This site asks a binder to cope with mixed charge. On the helical surface of the target, an HTH LuxR-type domain protein from Actinomycetota, arginines sit close to acidic side chains and hydrophobic patches, so a group that suits one neighbour may repel the next.

Target sequence: MLERGVPHPTSSQRQQEIRKAFDALTPRQREICALISEGLINEEIANQLTVEPASVKRAVTRILATLGLRNRTQIAIGWFKAGM

Starting antibody Fv: VH: EVQLQESGPSLVKPSQTLSLTCSVTGDSITKYSISWIRKFPGNKLEYMGYIGIDGLIYYHPSLKSRISITRDTSKNQHYLQLSSVTTEDTATYYCANGDIEYWGEGTLVTVSA VL: DIVLTQSPATLSVTPGDSVSLSCRASQSVKDDLHWYQQKSHESPRLLIKYASELHSGIPSRFSGSGSGTDFTLSINSVETEDFGMYFCQQSYSQTPTFGGGTKLEIK

Modelled complex:
Amino acid sequence: MLERGVPHPTSSQRQQEIRKAFDALTPRQREICALISEGLINEEIANQLTVEPASVKRAVTRILATLGLRNRTQIAIGWFKAGM
Amino acid sequence: EVQLQESGPSLVKPSQTLSLTCSVTGDSITKYSISWIRKFPGNKLEYMGYIGIDGLIYYHPSLKSRISITRDTSKNQHYLQLSSVTTEDTATYYCANGDIEYWGEGTLVTVSA
Amino acid sequence: DIVLTQSPATLSVTPGDSVSLSCRASQSVKDDLHWYQQKSHESPRLLIKYASELHSGIPSRFSGSGSGTDFTLSINSVETEDFGMYFCQQSYSQTPTFGGGTKLEIK
Repeated sequence: MLERGVPHPTSSQRQQEIRKAFDALTPRQREICALISEGLINEEIANQLTVEPASVKRAVTRILATLGLRNRTQIAIGWFKAGM
Repeated sequence: EVQLQESGPSLVKPSQTLSLTCSVTGDSITKYSISWIRKFPGNKLEYMGYIGIDGLIYYHPSLKSRISITRDTSKNQHYLQLSSVTTEDTATYYCANGDIEYWGEGTLVTVSA
Repeated sequence: DIVLTQSPATLSVTPGDSVSLSCRASQSVKDDLHWYQQKSHESPRLLIKYASELHSGIPSRFSGSGSGTDFTLSINSVETEDFGMYFCQQSYSQTPTFGGGTKLEIK
């Protein structure tokens, strides 16, 4: 099989690259990303995780900084692109 | 109010599998991420792993080949298994919620022939 | 792993004294640093979260400060029930780590 020319990732390889970016997050942060991708607001996330809403807000700020993202919509988009 | 309690054998022989249960009372475990932490003799604390409300799992890299964290939502229980134990695994084992705010009572497990 | 170094290892005080316990991280953990108390035969109890946020139900004589790599737990006017072990813990990295502890004991 010829794989010559400029290599570029398949959709599976691209999915894995995006997933690796999320793997830099803590387990709690990844858990919050999953809930953001389900459309939950911070109050709903806090209730579901049994934490204070301020803790969720702090976590979202940290997630955005770690991933280099501007807003929670980009978190949800990245989460779906990672196939998670 | 939610309460966590560890249970399991207090004595395990080397090379066997250490199996512990964390029972959650006062609320459903589907609302709680759980962390497992152990305290060695000499007051050294080690984070072991995590299971999220949706089942997301994290294991400490040094334990990855030997650890399993699972749950049974119908029994409101979480489980820790650590295979191939040695005397260096002697510790008090705790379950805690995911943010490590509420700790169980802890259970001492001694690994000895 | 991020190493947390607590000092001093032991702190001997008289009830009524005010004290400070130090925790230093091997790299920045931002504000993701938490403090626990563990008395003999008890489980750890969360005192301070995110460097300076007093946990619900904890007496106001406890306070925390710092960010980045240097953190302090302060106890204003130590009470007899405060003697025991104190641990710091970081939640910044994927693998949370704990400091080696400071023993607060009666002089």

The structures and binding outcomes here all come from computational prediction, not experiment. Numbering runs sequentially along each chain, with no antibody scheme. Binder residues are marked VH or VL, and unmarked residues are the target's. Each step modifies the working design, meaning the best so far.

## Step 1: VH K31P, S33E, I53L, D54L

VH Lys31 grazes Gln48, Leu49 and Thr50, and VH Ser33 hydrogen-bonds to Glu31. VH Ile53 bonds to Glu31 through its backbone and packs against it, Leu35, Gln48 and Leu49, while VH Asp54 sits near Glu31's like charge.

The variant is expected to be a much weaker binder, with no reliable pose. A new carboxylate facing Glu31 is one suspect among the four changes.

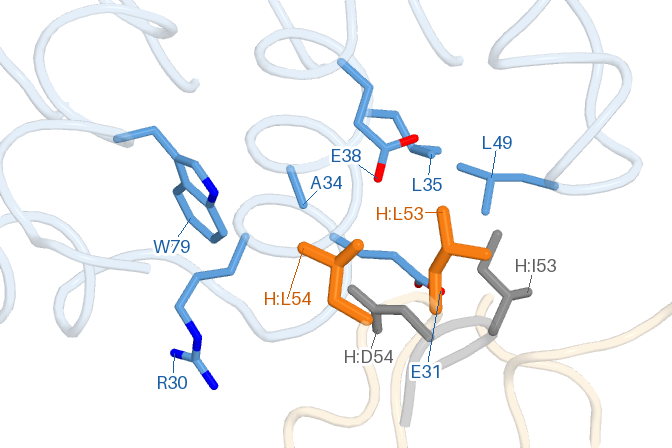
VH I53L and D54L overlaid on the earlier pose near Glu31, Leu35 and Leu49, with old side chains gray, new ones orange and target residues blue. In every panel, a dashed line is a polar contact in that particular model; the discussion ignores those that don't recur across predictions.

## Step 2: VH Y58V; VL K30E, D32F, Y50Q

VH Tyr58 rests on Pro27, VL Lys30 on Arg62 and VL Tyr50 on Arg58. VL Asp32 forms a salt bridge with Arg62.

Much weaker binding is predicted, and placement becomes uncertain. Losing aromatic packing and an ion pair together could explain it.

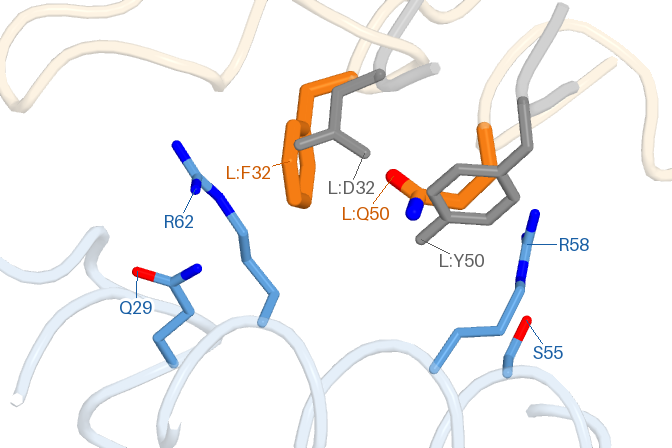
VL D32F and Y50Q with Gln29, Ser55, Arg58 and Arg62.

## Step 3: VL D32T

This time only VL Asp32, the salt-bridge partner of Arg62, changes.

That alone gives what is expected to be a far weaker binder, without a dependable pose. Threonine can hydrogen-bond but has no charge, which suggests that Arg62 needs the carboxylate.

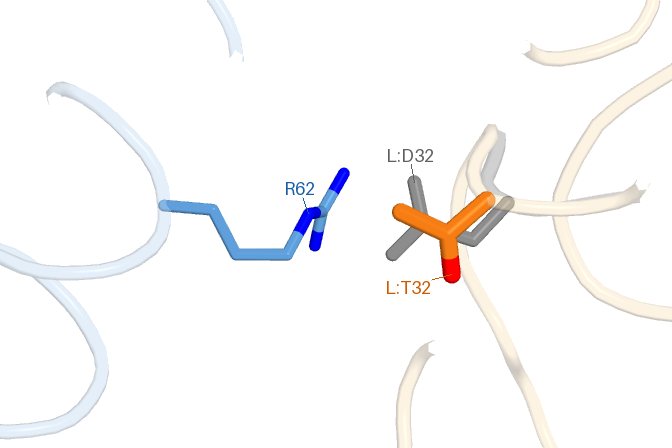
VL D32T beside Arg62.

## Step 4: VH G98H

VH Gly98, in CDR-H3, makes only glancing contact with Arg28.

With histidine, predicted binding is much weaker and no convincing pose emerges. The ring may crowd Arg28, which pairs with the adjacent VH Asp99, or the loop may need glycine's backbone freedom.

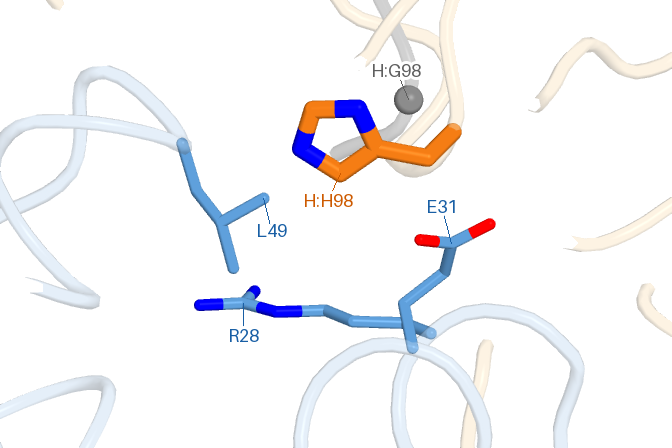
VH G98H with Arg28, Glu31 and Leu49.

## Step 5: VH S33Y, I57N; VL E53Q, Y92K

VH Ser33 bonds to Glu31, and VH Ile57 has no consistent contact. VL Glu53 pairs with Arg58, and VL Tyr92 brushes Thr26 and Arg62.

Expect a much weaker binder, with no trustworthy pose. Bulk near Glu31, a neutralised acid and a lysine near Arg62 are all plausible causes.

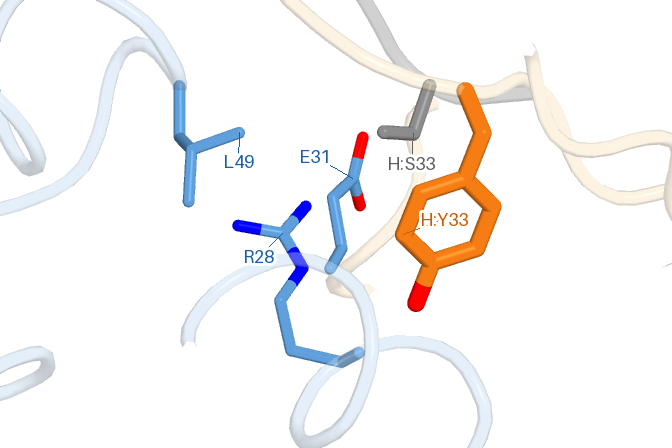
VH S33Y overlaid on the earlier pose, with Arg28, Glu31 and Leu49.

## Step 6: VH I57F

VH Ile57 sits in CDR-H2 without a lasting target partner.

The phenylalanine version is expected to be a weaker binder. VH Phe57 packs against Glu3 and forms a backbone-to-backbone hydrogen bond with it, near the target's N-terminus and outside the main site. These added contacts do not explain the loss.

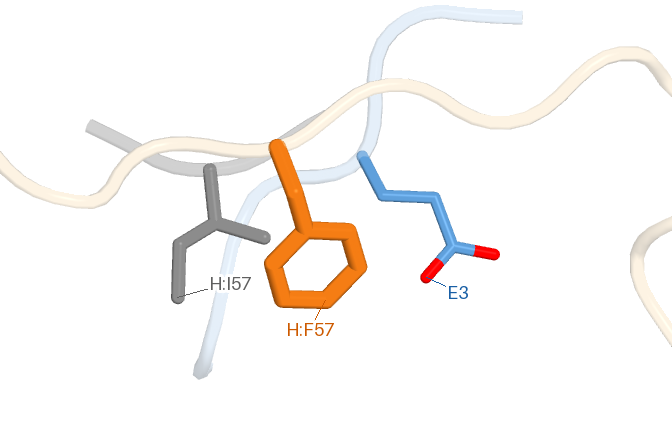
VH I57F beside Glu3.

## Step 7: VH G52S; VL D31Y

VH Gly52 lies at the edge of Glu31, and VL Asp31 forms a salt bridge with Arg58.

The prediction is a far weaker binder that cannot be placed with confidence. Tyrosine cannot replace the ion pair, though serine may also fit poorly.

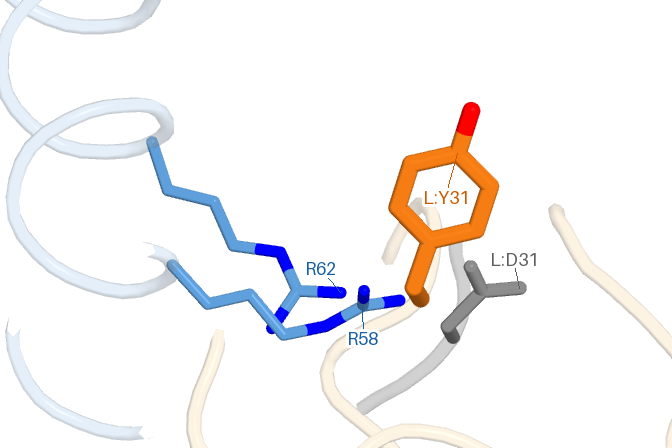
VL D31Y with Arg58 and Arg62.

## Step 8: VH G98N; VL D31L

The changes replace VH Gly98, which skims Arg28, and VL Asp31, which pairs with Arg58.

Again a much weaker binder is expected, and the pose is unresolved. Either crowding in CDR-H3 or the missing acid could be responsible.

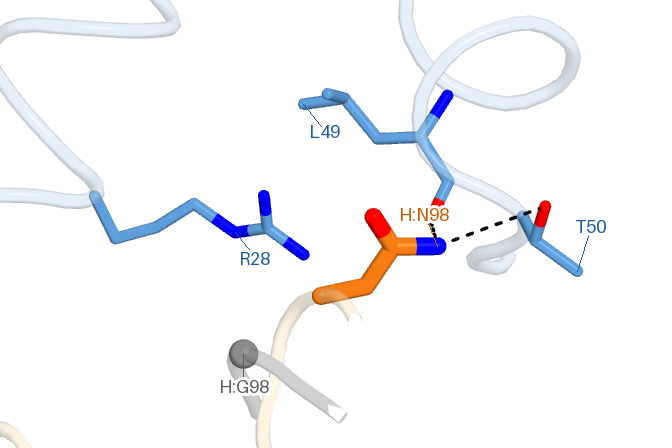
VH G98N with Arg28, Leu49 and Thr50.

## Step 9: VH I57S, G98R

VH Ile57 has no regular partner, and VH Gly98 only just reaches Arg28.

This pair is expected to be a weaker binder and yields no reliable pose. Arginine brings bulk and like charge toward Arg28, but why the drop is milder than with histidine is unclear.

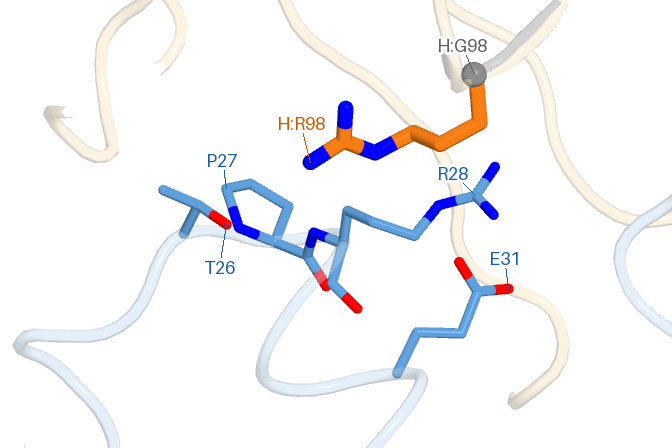
VH G98R overlaid on the earlier pose, with Thr26, Pro27, Arg28 and Glu31.

## Step 10: VL Y92N

VL Tyr92, in CDR-L3, touches Thr26 and Arg62 only lightly.

Asparagine makes for a much weaker predicted binder with an uncertain pose. Such faint contacts hardly account for that, so perhaps the ring supports the loop or shelters Arg62.

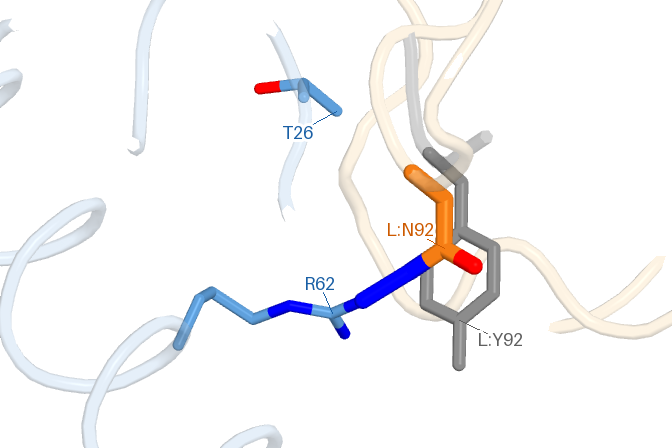
VL Y92N with Thr26 and Arg62.

## Step 11: VH D54T

VH Asp54 holds its negative charge close to that of Glu31.

The variant is expected to be a much stronger binder and becomes the working design. VH Thr54 hydrogen-bonds to Glu31 through both backbone and side chain, and packs against Glu31 and Leu35. Elsewhere, VH Tyr50 gains packing on Arg28, and VL Gln94 trades its bonds to the Asp23 and Leu25 backbones for a backbone bond with Ala24.

The likely reason is that a repelling carboxylate gives way to a hydroxyl that can donate to Glu31 and a methyl that suits Leu35. Step 1 also removes this charge, but its other changes may mask any benefit.

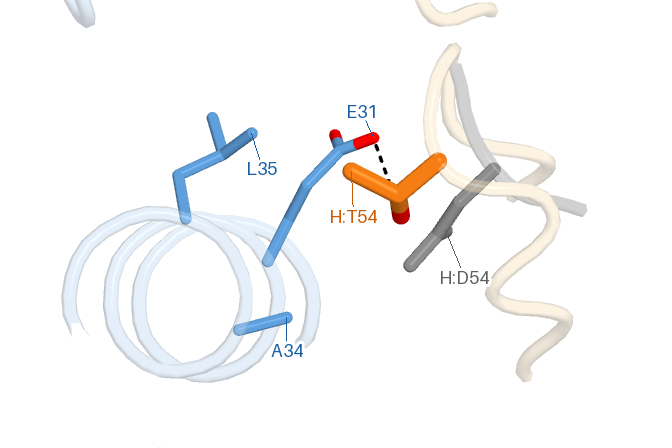
VH D54T with Glu31, Ala34 and Leu35.

## Step 12: VL S91D, Y92F

VL Ser91 grazes Thr26 and Gln29, and VL Tyr92 now packs against Arg62.

A stronger binder is expected, so both changes carry forward. VL Asp91 stays marginal, while VL Phe92 keeps the Arg62 packing and bonds to Gln29 through its backbone. VH Tyr47 gains contact with Pro27, and VH Leu56 with Trp79. Read alongside step 10, this suggests the ring matters more than its hydroxyl, although the gain cannot be assigned to either change.

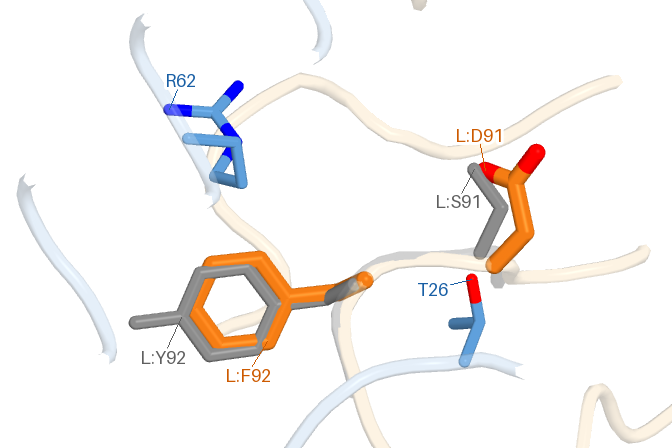
VL Y92F and S91D with Thr26 and Arg62.

## Step 13: VH Y50V, T54H, G98K; VL Q94Y

VH Tyr50 packs on Pro27, Arg28 and Glu31 and hydrogen-bonds to the latter two. VH Thr54 bonds to Glu31 and rests on it, Ala34 and Leu35. VH Gly98 skims Arg28, and VL Gln94 lies against Ala24 with a backbone bond.

Predicted binding is far weaker. VH Val50 keeps only Pro27, and VH His54 touches Leu35 and bonds to Gln48 instead of Glu31. VH Lys98 remains peripheral, while VL Tyr94 retains Ala24 and adds Asp23. Dismantling the network around Arg28 and Glu31 probably outweighs the additions.

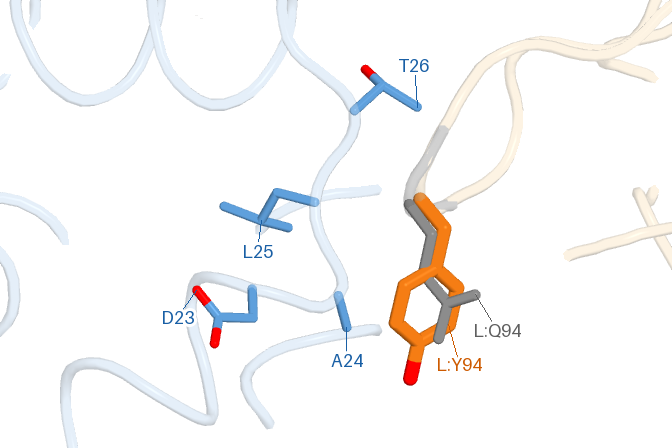
VL Q94Y with Asp23, Ala24, Leu25 and Thr26.

## Step 14: VH S33W, Y50N, Y58E; VL K30W

VH Ser33 and VH Tyr50 both bond to Arg28 and Glu31 in the working design, with the tyrosine also covering Pro27. VH Tyr58 packs on Pro27 and Arg30, and VL Lys30 on Arg62.

The result is expected to be a much weaker binder, lacking a credible pose. Disturbing the same polar network is a likely contributor.

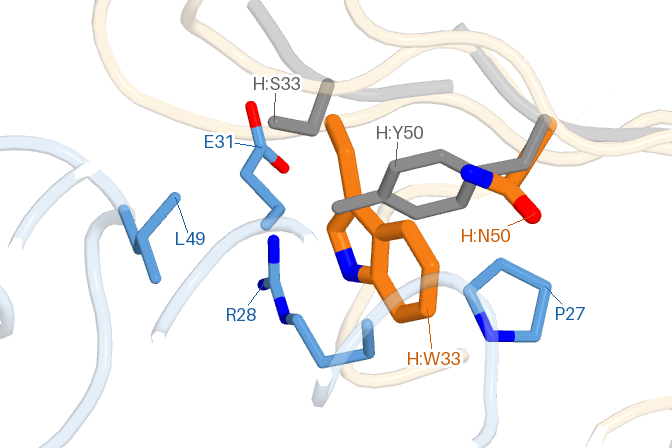
VH S33W and Y50N overlaid on the earlier pose, with Pro27, Arg28, Glu31 and Leu49.

## Step 15: VH I29H

VH Ile29, in CDR-H1, has no persistent contact with the target.

Expected binding is essentially unchanged, and the working design keeps isoleucine. Histidine finds no steady partner either, which fits the neutral result.

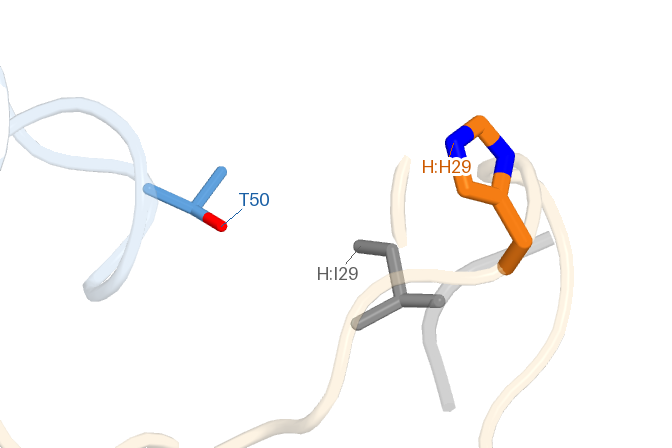
VH I29H with Thr50.

## Step 16: VH I29H, G52A, Y58S; VL S93R

VH Ile29 has no steady partner, VH Gly52 grazes Glu31, and VH Tyr58 packs on Pro27 and Arg30. VL Ser93 brushes Ala24 and Thr26.

This combination is expected to be a stronger binder, and all four changes enter the working design. VH His29 now packs on Gln48 and bonds to Thr50, and VH Ala52 rests on Glu31. VH Ser58 keeps Pro27 and bonds to Arg30, while VL Arg93 packs against and bonds to Thr66. VH Tyr47 loses Pro27, and VH Thr54 loses its backbone bond to Glu31.

The new polar contacts around the rim may outweigh those losses. Histidine alone is neutral in step 15, so any contribution from it presumably depends on the other changes.

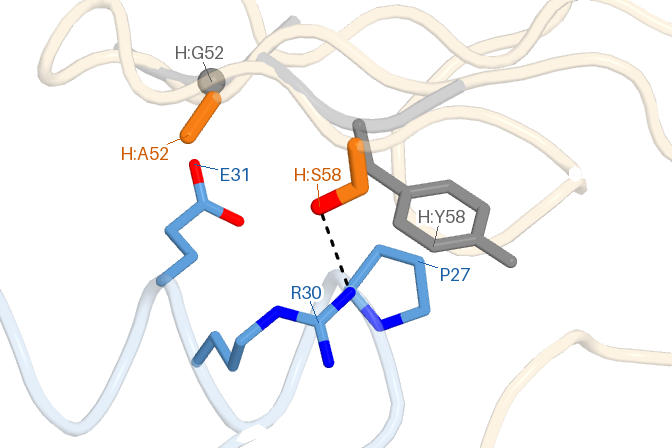
VH Y58S and G52A with Pro27, Arg30 and Glu31.

## Step 17: VH S33I, S58V, G98L; VL D91S

VH Ser33 bonds to Glu31, and VH Ser58 bonds to Arg30 while touching Pro27. VH Gly98 skims Arg28, and VL Asp91 skims Thr26 and Gln29.

A far weaker binder is expected. The pose shifts, putting VH Ile33 on Thr66, VH Val58 on Leu2 and Arg4, and VH Leu98 on Ala65, with VL Ser91 making no stable contact. Hydrophobic side chains cannot replace the serines' hydrogen bonds, which may be why the original arrangement is lost.

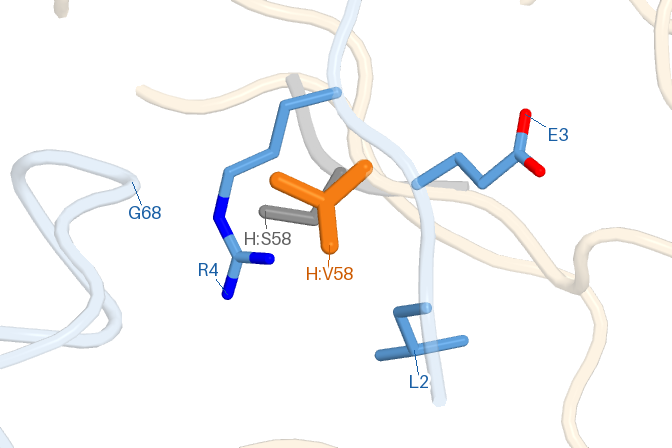
VH S58V with Leu2, Glu3, Arg4 and Gly68, the old binder overlaid on the new pose.

## What the target wants

The best design comes from step 16 and carries VH I29H, G52A, D54T and Y58S with VL S91D, Y92F and S93R. It is expected to be a much stronger binder than the start, and its interface is predicted with confidence.

Final sequence: VH: EVQLQESGPSLVKPSQTLSLTCSVTGDSHTKYSISWIRKFPGNKLEYMGYIAITGLISYHPSLKSRISITRDTSKNQHYLQLSSVTTEDTATYYCANGDIEYWGEGTLVTVSA VL: DIVLTQSPATLSVTPGDSVSLSCRASQSVKDDLHWYQQKSHESPRLLIKYASELHSGIPSRFSGSGSGTDFTLSINSVETEDFGMYFCQQDFRQTPTFGGGTKLEIK

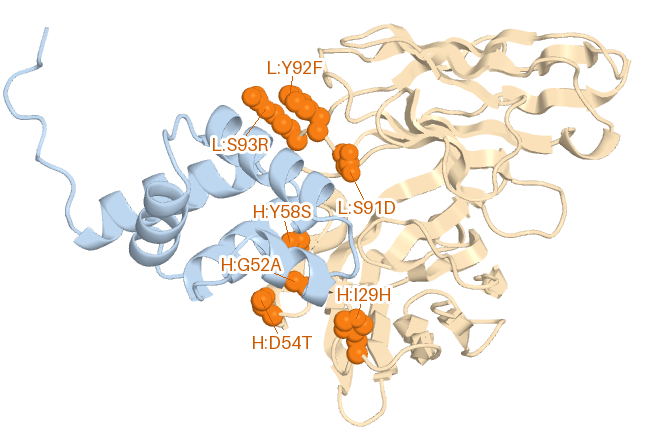
The whole final complex, with the target pale blue, the binder pale orange and side chains that differ from the start as orange spheres.

The predictions favor acids facing the arginines: VH Asp99 at Arg28, and VL Asp31, Asp32 and Glu53 at Arg58 and Arg62. Only VL Asp32 is tested alone. Aromatic rings at VL 50 and 92 pack against Arg58 and Arg62, respectively.

Around Glu31 they favor neutral hydrogen-bond donors, namely VH Ser33 and VH Tyr50, with VH Ile53 covering Leu35 and Leu49. Threonine at VH 54 gives the largest gain. It ends up only packing on Leu35, so relief of repulsion may matter more than its hydrogen bonds. Polar rim contacts from VH His29, VH Ser58 and VL Arg93 are supported only as a group, together with VH Ala52.

The predictions argue against an acid beside Glu31, removing the acids that face the arginines, or losing the ring at VL 92. They also favor leaving glycine at VH 98, since every variant with a side chain there fares worse.